# Side-chain edits to a minibinder against translation initiation factor SUI1

A tyrosine sits at the end of a strand in SUI1 from Pleistophoridae, just before a glycine and lysine loop. It marks one edge of the site examined here, which continues across neighbouring strands to another lysine-bearing loop.

Target sequence: MSHELTPMDNEKQIHVRIQQIYGKKKVTTITGIEDEMITDILKELRRKLSCGGNLSKDKKVVQLQGDYSFSIGDVLGRMLGDVKIVVHGKK

Starting binder, a 93-residue minibinder: NNVSEDEEGVSPEERRLMRRLMRTLEEYIKIYEKYAKGRSKKLKKRLERLQKEIVELMKKSKYGLLETFPYAPEEEVEEFASFARFLLNALRQ

All structures and outcomes were computed rather than measured, with each edit's effect inferred from the modelled interface. Each trial edited the baseline, the best binder so far. Residues belong to the binder unless assigned to the target.

## Trial 1: Glu7Phe and Glu14His

Loop residue Glu7 hydrogen-bonded to and lay against target Tyr22, which Glu14 in helix 1 grazed. The variant's predicted affinity was far lower than the baseline's. Neither replacement kept a steady contact, and Asp6 lost its backbone hydrogen bond to target Lys24. Phenylalanine cannot reproduce glutamate's hydrogen bond, which may have steadied this loop.

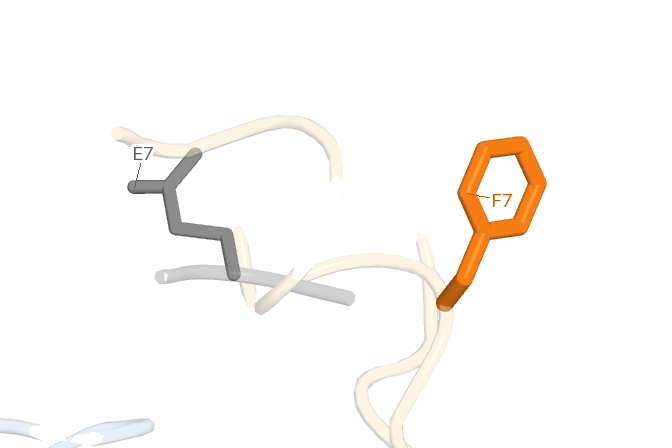
Glu7Phe, with the old binder overlaid on the new pose and no target residue near enough to draw (close-ups show old side chains gray, new ones orange and target residues blue). Here and below, any dashes link polar atoms that lie close in one sampled model; the text follows the consensus of the predictions, so the two can differ.

## Trial 2: Glu75Lys, Phe83Leu and Phe86Val

Glu75 formed a salt bridge with target Lys57, and Phe83 brushed target Asn54. Phe86, in helix 3, covered target Val27, Gly52 to Asn54 and Gln63 to Gln65. With these edits, the binder was predicted to grip far worse. No reliable pose emerged. Valine probably could not cover the flat, glycine-lined patch, and Lys75 may have repelled target Lys57.

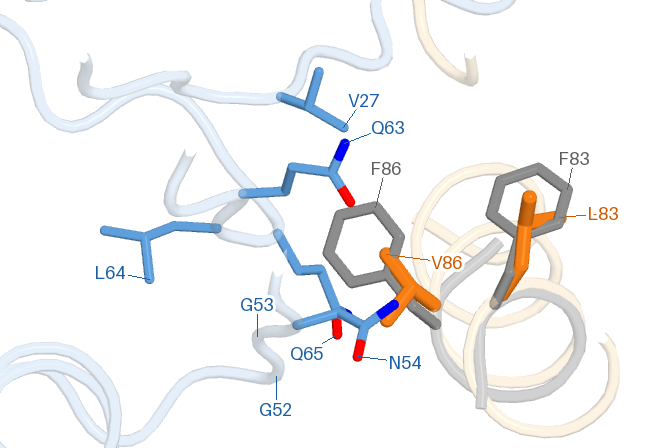
Phe86Val and Phe83Leu overlaid on the earlier pose, near target Val27, Gly53, Asn54 and Gln65.

## Trial 3: Leu65Ile and Phe86Asp

Loop residue Leu65 rested on target Ile21, and Phe86 covered the glycine patch. Once both were replaced, the modelled interaction weakened greatly. The pose shifted, Ile65 only grazed target Ile21, and Asp86 retained just target Asn54. A short, charged side chain probably suited this surface poorly.

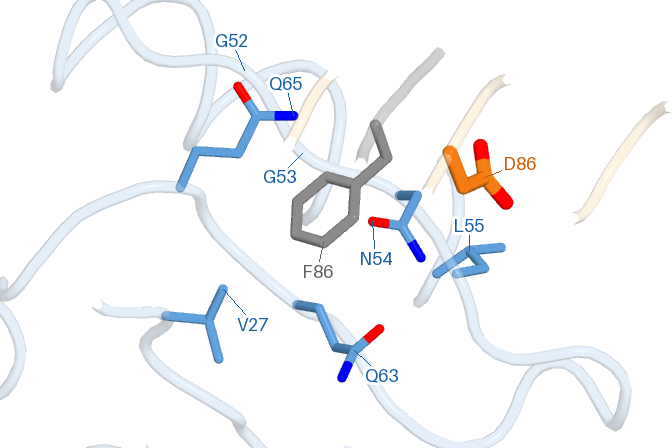
Phe86Asp near target Val27, Gly52, Gly53 and Asn54.

## Trial 4: Glu14Arg, Phe86Pro and Gln93Glu

Besides Phe86 on its patch, this trial altered Glu14, at the fringe of target Tyr22, and Gln93, against target Gln65. Predicted affinity fell far below the baseline's. The complex could not be modelled with confidence. Proline both removes the aromatic ring and tends to disrupt helices, making it the likeliest cause.

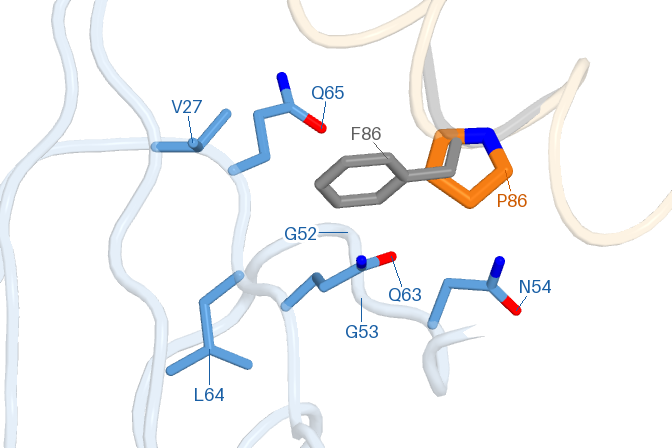
Phe86Pro overlaid on the earlier pose, near target Val27, Gly53 and Gln63.

## Trial 5: Ala81Tyr and Gln93Asn

Ala81 in helix 3 had no steady target contact, while the terminal Gln93 leaned on target Gln65. With this pair, the predicted grip improved, and the variant became the baseline. Tyr81 remained off the interface, and Asn93 skimmed target Lys25 and Gln65. Glu74 and Glu75 gained hydrogen bonds to target Lys57, but Glu75 and Glu79 lost their salt bridges. These exchanges did not clearly explain the gain.

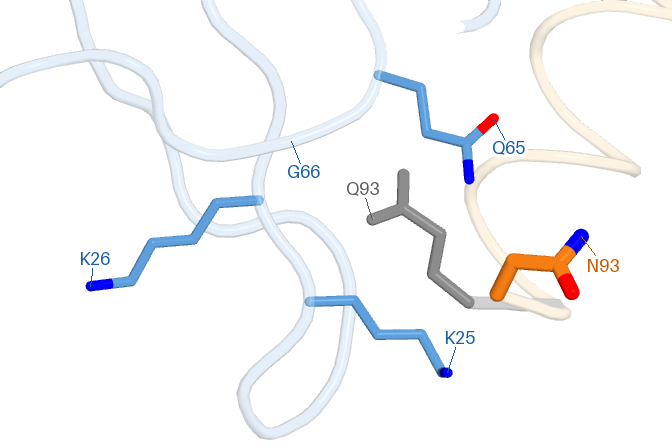
Gln93Asn near target Lys25 and Gln65.

## Trial 6: Thr68Ile, Tyr71Asp and Glu76Asp

In the loop before helix 3, Thr68 touched target Gln19, Tyr71 touched target Ser56, and Glu76 had no steady partner. Once the edits were introduced, the computed interaction strengthened, and all were carried forward. Ile68 stayed on target Gln19, and Asp76 remained free. Asp71 lay against target Lys57 and hydrogen-bonded to its backbone, while Glu79 formed a salt bridge with that lysine. Acidic groups around it plausibly outweighed Asp71's closeness to target Asp58.

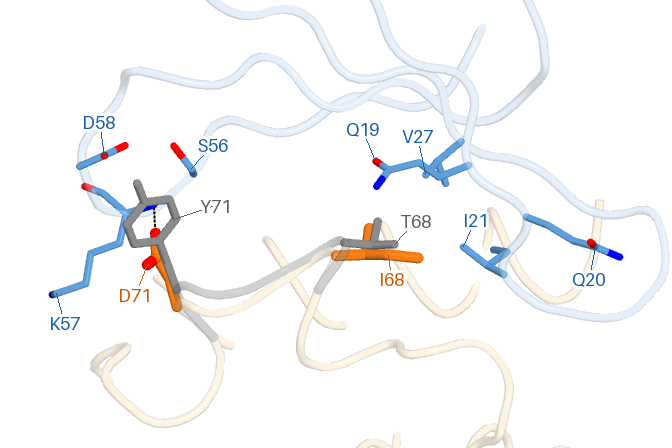
Tyr71Asp and Thr68Ile near target Gln19, Ser56, Lys57 and Asp58.

## Trial 7: Leu91Met and Asn93Tyr

Leu91 in helix 3 contacted target Ile21 and Tyr22, and its backbone hydrogen-bonded to target Lys25. Asn93 skimmed target Lys25 and Gln65. The variant's predicted affinity was lower. Met91 kept only target Tyr22, and Tyr93 added nothing, suggesting that branched leucine fitted better than flexible methionine.

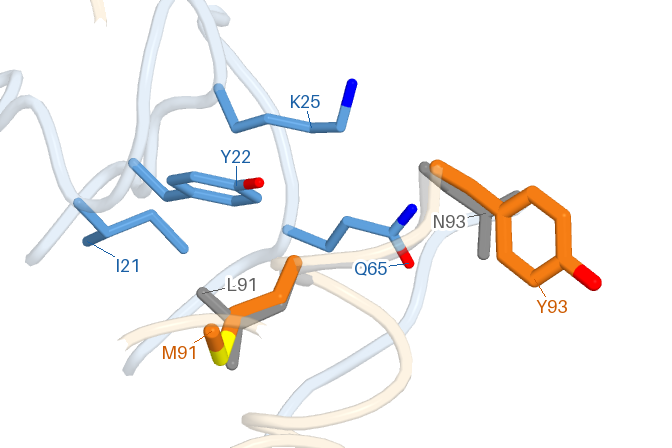
Leu91Met and Asn93Tyr near target Ile21, Tyr22, Lys25 and Gln65.

## Trial 8: Met18Tyr, Ile68Ser and Glu74Asp

Met18 in helix 1 lay on target Tyr22, Ile68 on target Gln19, and Glu74 on target Lys57. With these edits, the binder was expected to grip worse. Tyr18 added packing and a hydrogen bond to the backbone of target Ile21, but the shorter Ser68 and Asp74 scarcely reached their partners. Those losses may have outweighed the new contacts.

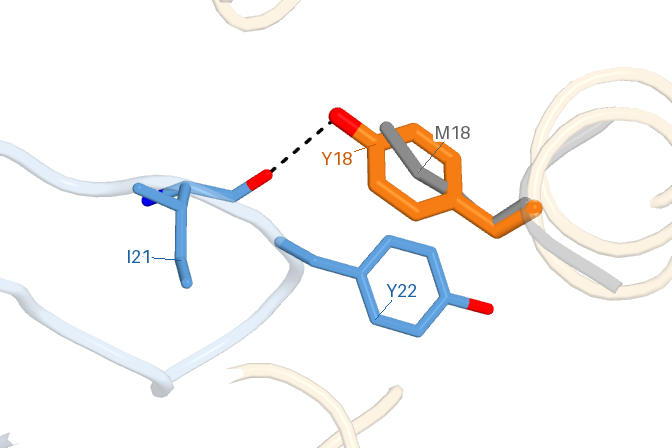
Met18Tyr beside target Ile21 and Tyr22.

## Trial 9: Tyr63His and Glu79Ser

Loop residue Tyr63 lay along target Gln20 to Tyr22 and hydrogen-bonded to the backbone of target Gly23. Glu79 paired with target Lys57. After both edits, the modelled interaction persisted at about the same strength, and the baseline was kept. His63 retained only target Gln20 and Ile21, and Ser79 lost contact. New hydrogen bonds from Glu75 and Asn89 may have compensated.

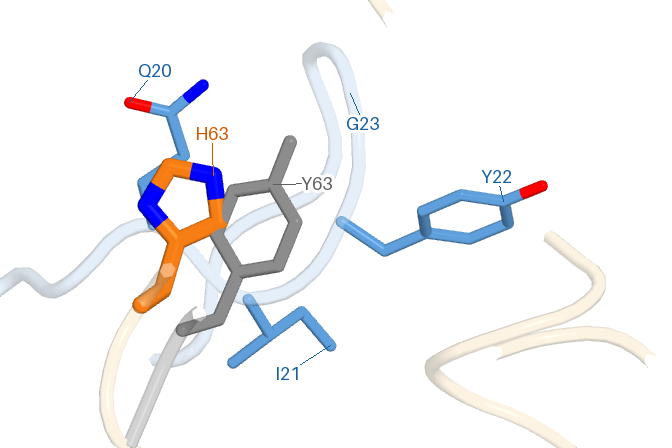
Tyr63His beside target Gln20, Ile21, Tyr22 and Gly23.

## Trial 10: Arg16Lys, Ile31Thr and Asp71Tyr

Arg16 and Ile31 in helix 1 had no steady target contacts, whereas Asp71 bonded to the backbone of target Lys57. Predicted affinity was lower for this variant. Tyr71 touched the lysine without that hydrogen bond, and nearby salt bridges rearranged. This was consistent with a preference for aspartate, although the other edits could have affected the fold.

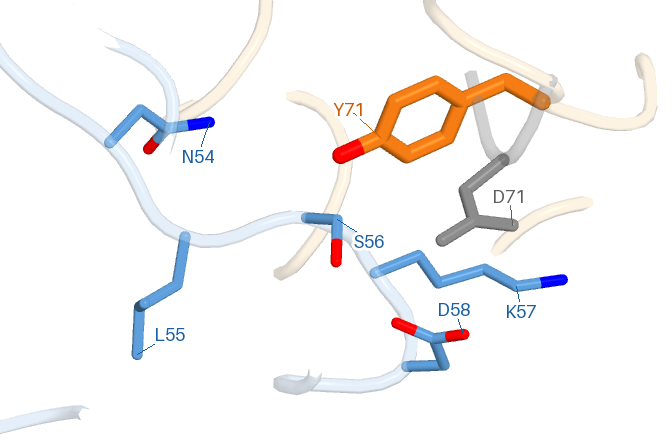
Asp71Tyr near target Ser56, Lys57 and Asp58.

## Trial 11: Tyr63Lys and Ala90Leu

Tyr63 spanned target Gln20 to Gly23, and Ala90 in helix 3 sat against target Gln65. With both replaced, the predicted grip was far worse. Lys63 kept only target Gln20 and Ile21, as histidine had without an overall penalty. Leu90 reached target Ile21, while Phe86 lost target Val27 and Leu64, suggesting that added bulk disturbed the seating of helix 3.

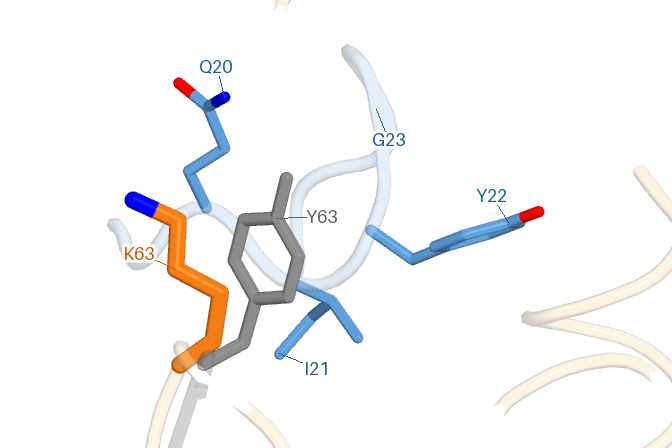
Tyr63Lys beside target Gln20, Ile21, Tyr22 and Gly23.

## Trial 12: Tyr63Val and Ala90Trp

The same positions, Tyr63 along the target's tyrosine strand and Ala90 against target Gln65, were edited again. The computed interaction weakened sharply. No dependable pose was obtained. Tryptophan may have been too large for the alanine's space, and valine too short to replace the ring.

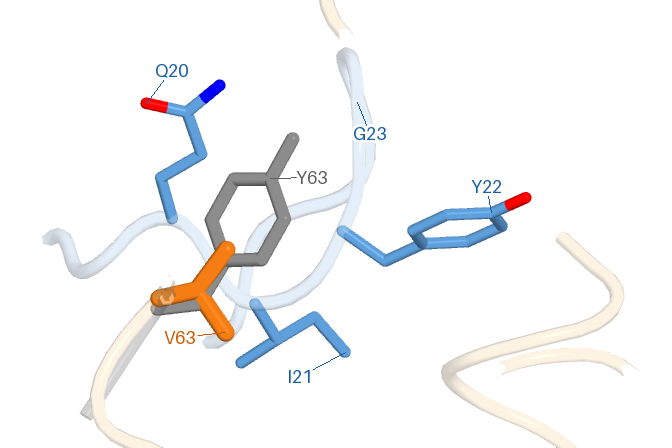
Tyr63Val overlaid on the earlier pose, beside target Gln20 to Gly23.

## Trial 13: Glu14Pro and Phe69Tyr

Glu14 grazed target Tyr22, and loop residue Phe69 rested on target Val27 and Gln63. The variant's predicted affinity was much lower. Tyr69 moved to target Ser56, Pro14 made no steady contact, and Val10 and Leu91 lost target Tyr22. The added hydroxyl may not have suited the ring's original seat, though proline could also have distorted helix 1.

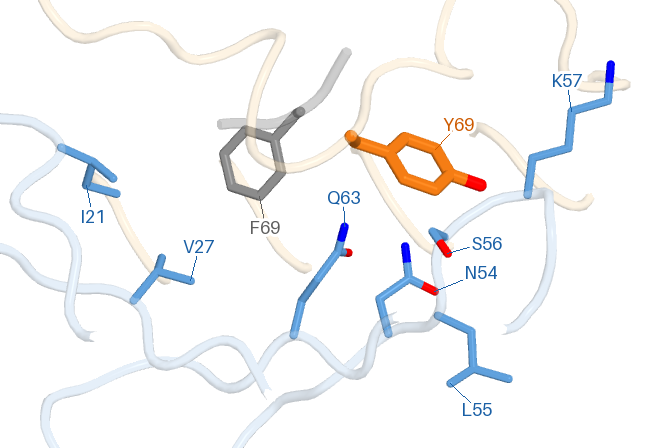
Phe69Tyr near target Val27, Ser56 and Gln63.

## Trial 14: Tyr63Val and Phe69Tyr

Tyr63 lay along target Gln20 to Gly23, and Phe69 on target Val27 and Gln63. With this combination, the binder was predicted to grip far worse. Val63 kept only target Gln20 and Ile21, Tyr69 again moved to target Ser56, and Asp71 lost target Lys57. The repeated displacement pointed towards the hydroxyl, without isolating it.

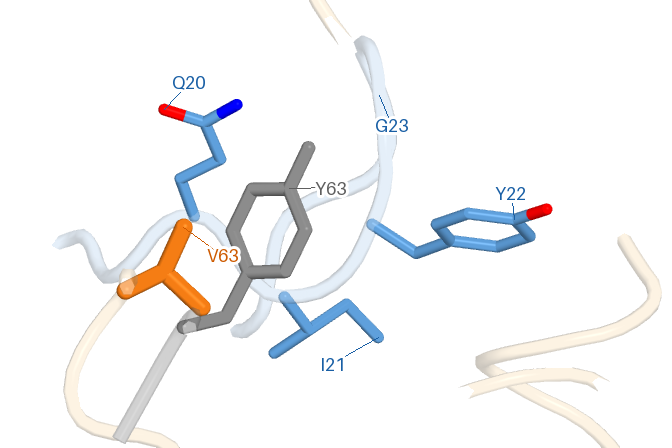
Tyr63Val beside target Gln20, Ile21, Tyr22 and Gly23.

## Trial 15: Asp71Tyr, Glu79Gln and Ala90Val

Asp71 and Glu79 both engaged target Lys57, and Ala90 touched target Gln65. Once the edits were introduced, the modelled interaction weakened. Tyr71 lost the hydrogen bond to the lysine's backbone, although Gln79 made one. Val90 reached target Ile21 and Val27 as Leu91 lost the former and Phe69 the latter, so the larger residue apparently displaced its neighbours.

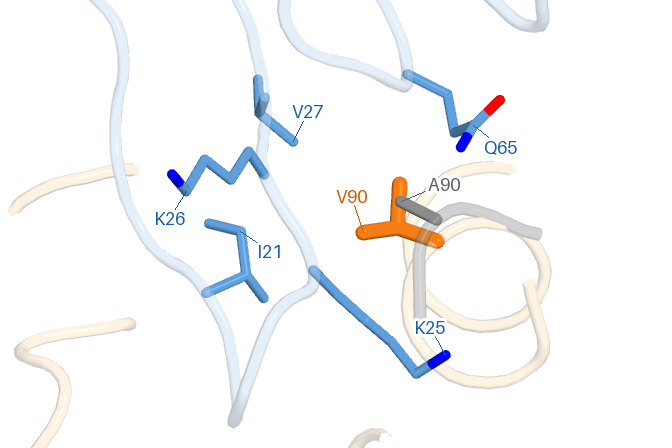
Ala90Val near target Ile21, Val27 and Gln65.

## Trial 16: Met18Tyr and Glu75Met

Met18 contacted target Tyr22, and Glu75 lay against target Lys57. Predicted affinity was higher, and this variant became the baseline. Tyr18 again touched target Ile21 and Tyr22 and hydrogen-bonded to the isoleucine's backbone. Met75 only brushed target Lys57, against which Glu79 now packed. The tyrosine, here with Ile68 and Glu74 intact, was the likelier contributor, but was never tested alone.

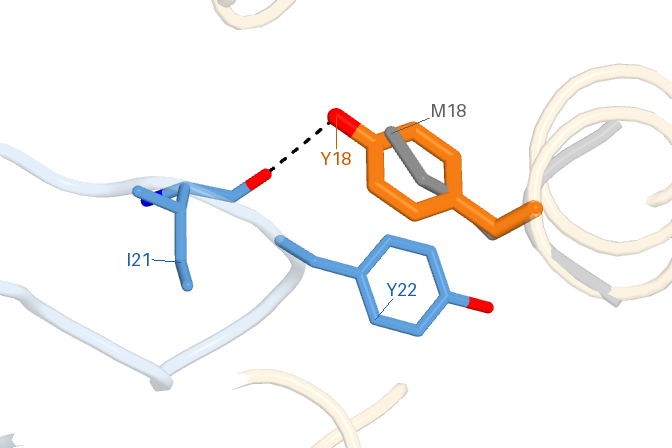
Met18Tyr beside target Ile21 and Tyr22.

## Trial 17: Ile68Glu and Met75Ile

Ile68 rested on target Gln19, and Met75 brushed target Lys57. With these edits, the expected grip was far worse. Glu68 kept target Gln19 and added a hydrogen bond to target Thr29. Ile75 settled against target Lys57, while Glu79 lost its packing and salt bridge there. Since that bridge was lost in trial 9 without an overall penalty, the cost of partly burying a charge at 68 may also have mattered.

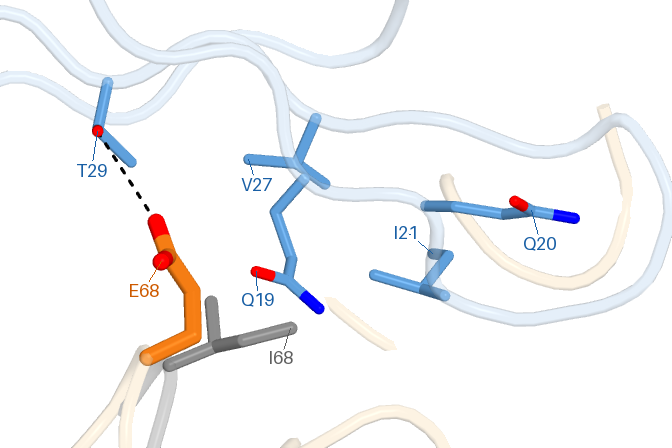
Ile68Glu near target Gln19, Ile21 and Thr29.

## The resulting design

The best design came from trial 16. It carried Met18Tyr, Thr68Ile, Tyr71Asp, Glu75Met, Glu76Asp, Ala81Tyr and Gln93Asn, had a confidently modelled interface, and was predicted to bind far better than the starting binder.

Final sequence: NNVSEDEEGVSPEERRLYRRLMRTLEEYIKIYEKYAKGRSKKLKKRLERLQKEIVELMKKSKYGLLEIFPDAPEMDVEEFYSFARFLLNALRN

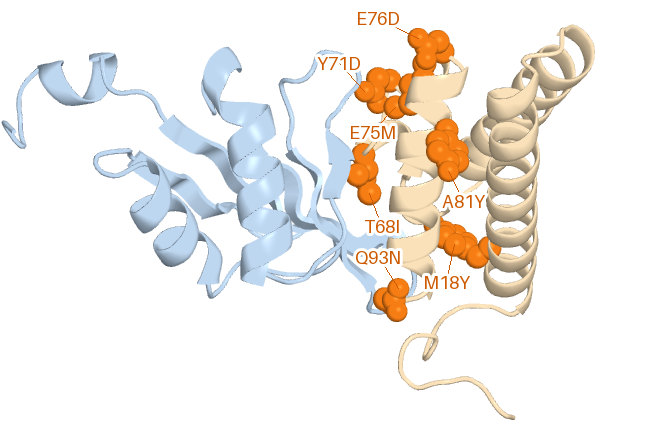
The final complex, with the target pale blue, the binder pale orange and side chains that differ from the start as orange spheres.

## What the predictions favor

Because edits came in groups, these preferences remain inferences. The predictions favored Phe86 over the target's glycine patch, Phe69 on target Val27 and Gln63, and a small Ala90 against target Gln65. Around target Ile21 and Tyr22, they favored Glu7, Leu91 and tyrosines at 18 and 63, with histidine tolerated at 63. Target Gln19 appeared best served by nonpolar Ile68, and target Lys57 by Asp71 at its backbone, with acidic residues nearby.

Every design that replaced Phe86, added a hydroxyl at 69, enlarged Ala90, or put serine or glutamate at 68 was predicted to bind less well, as was each with a new helical proline. Added contacts did not appear to pay when they came at the expense of established neighbours.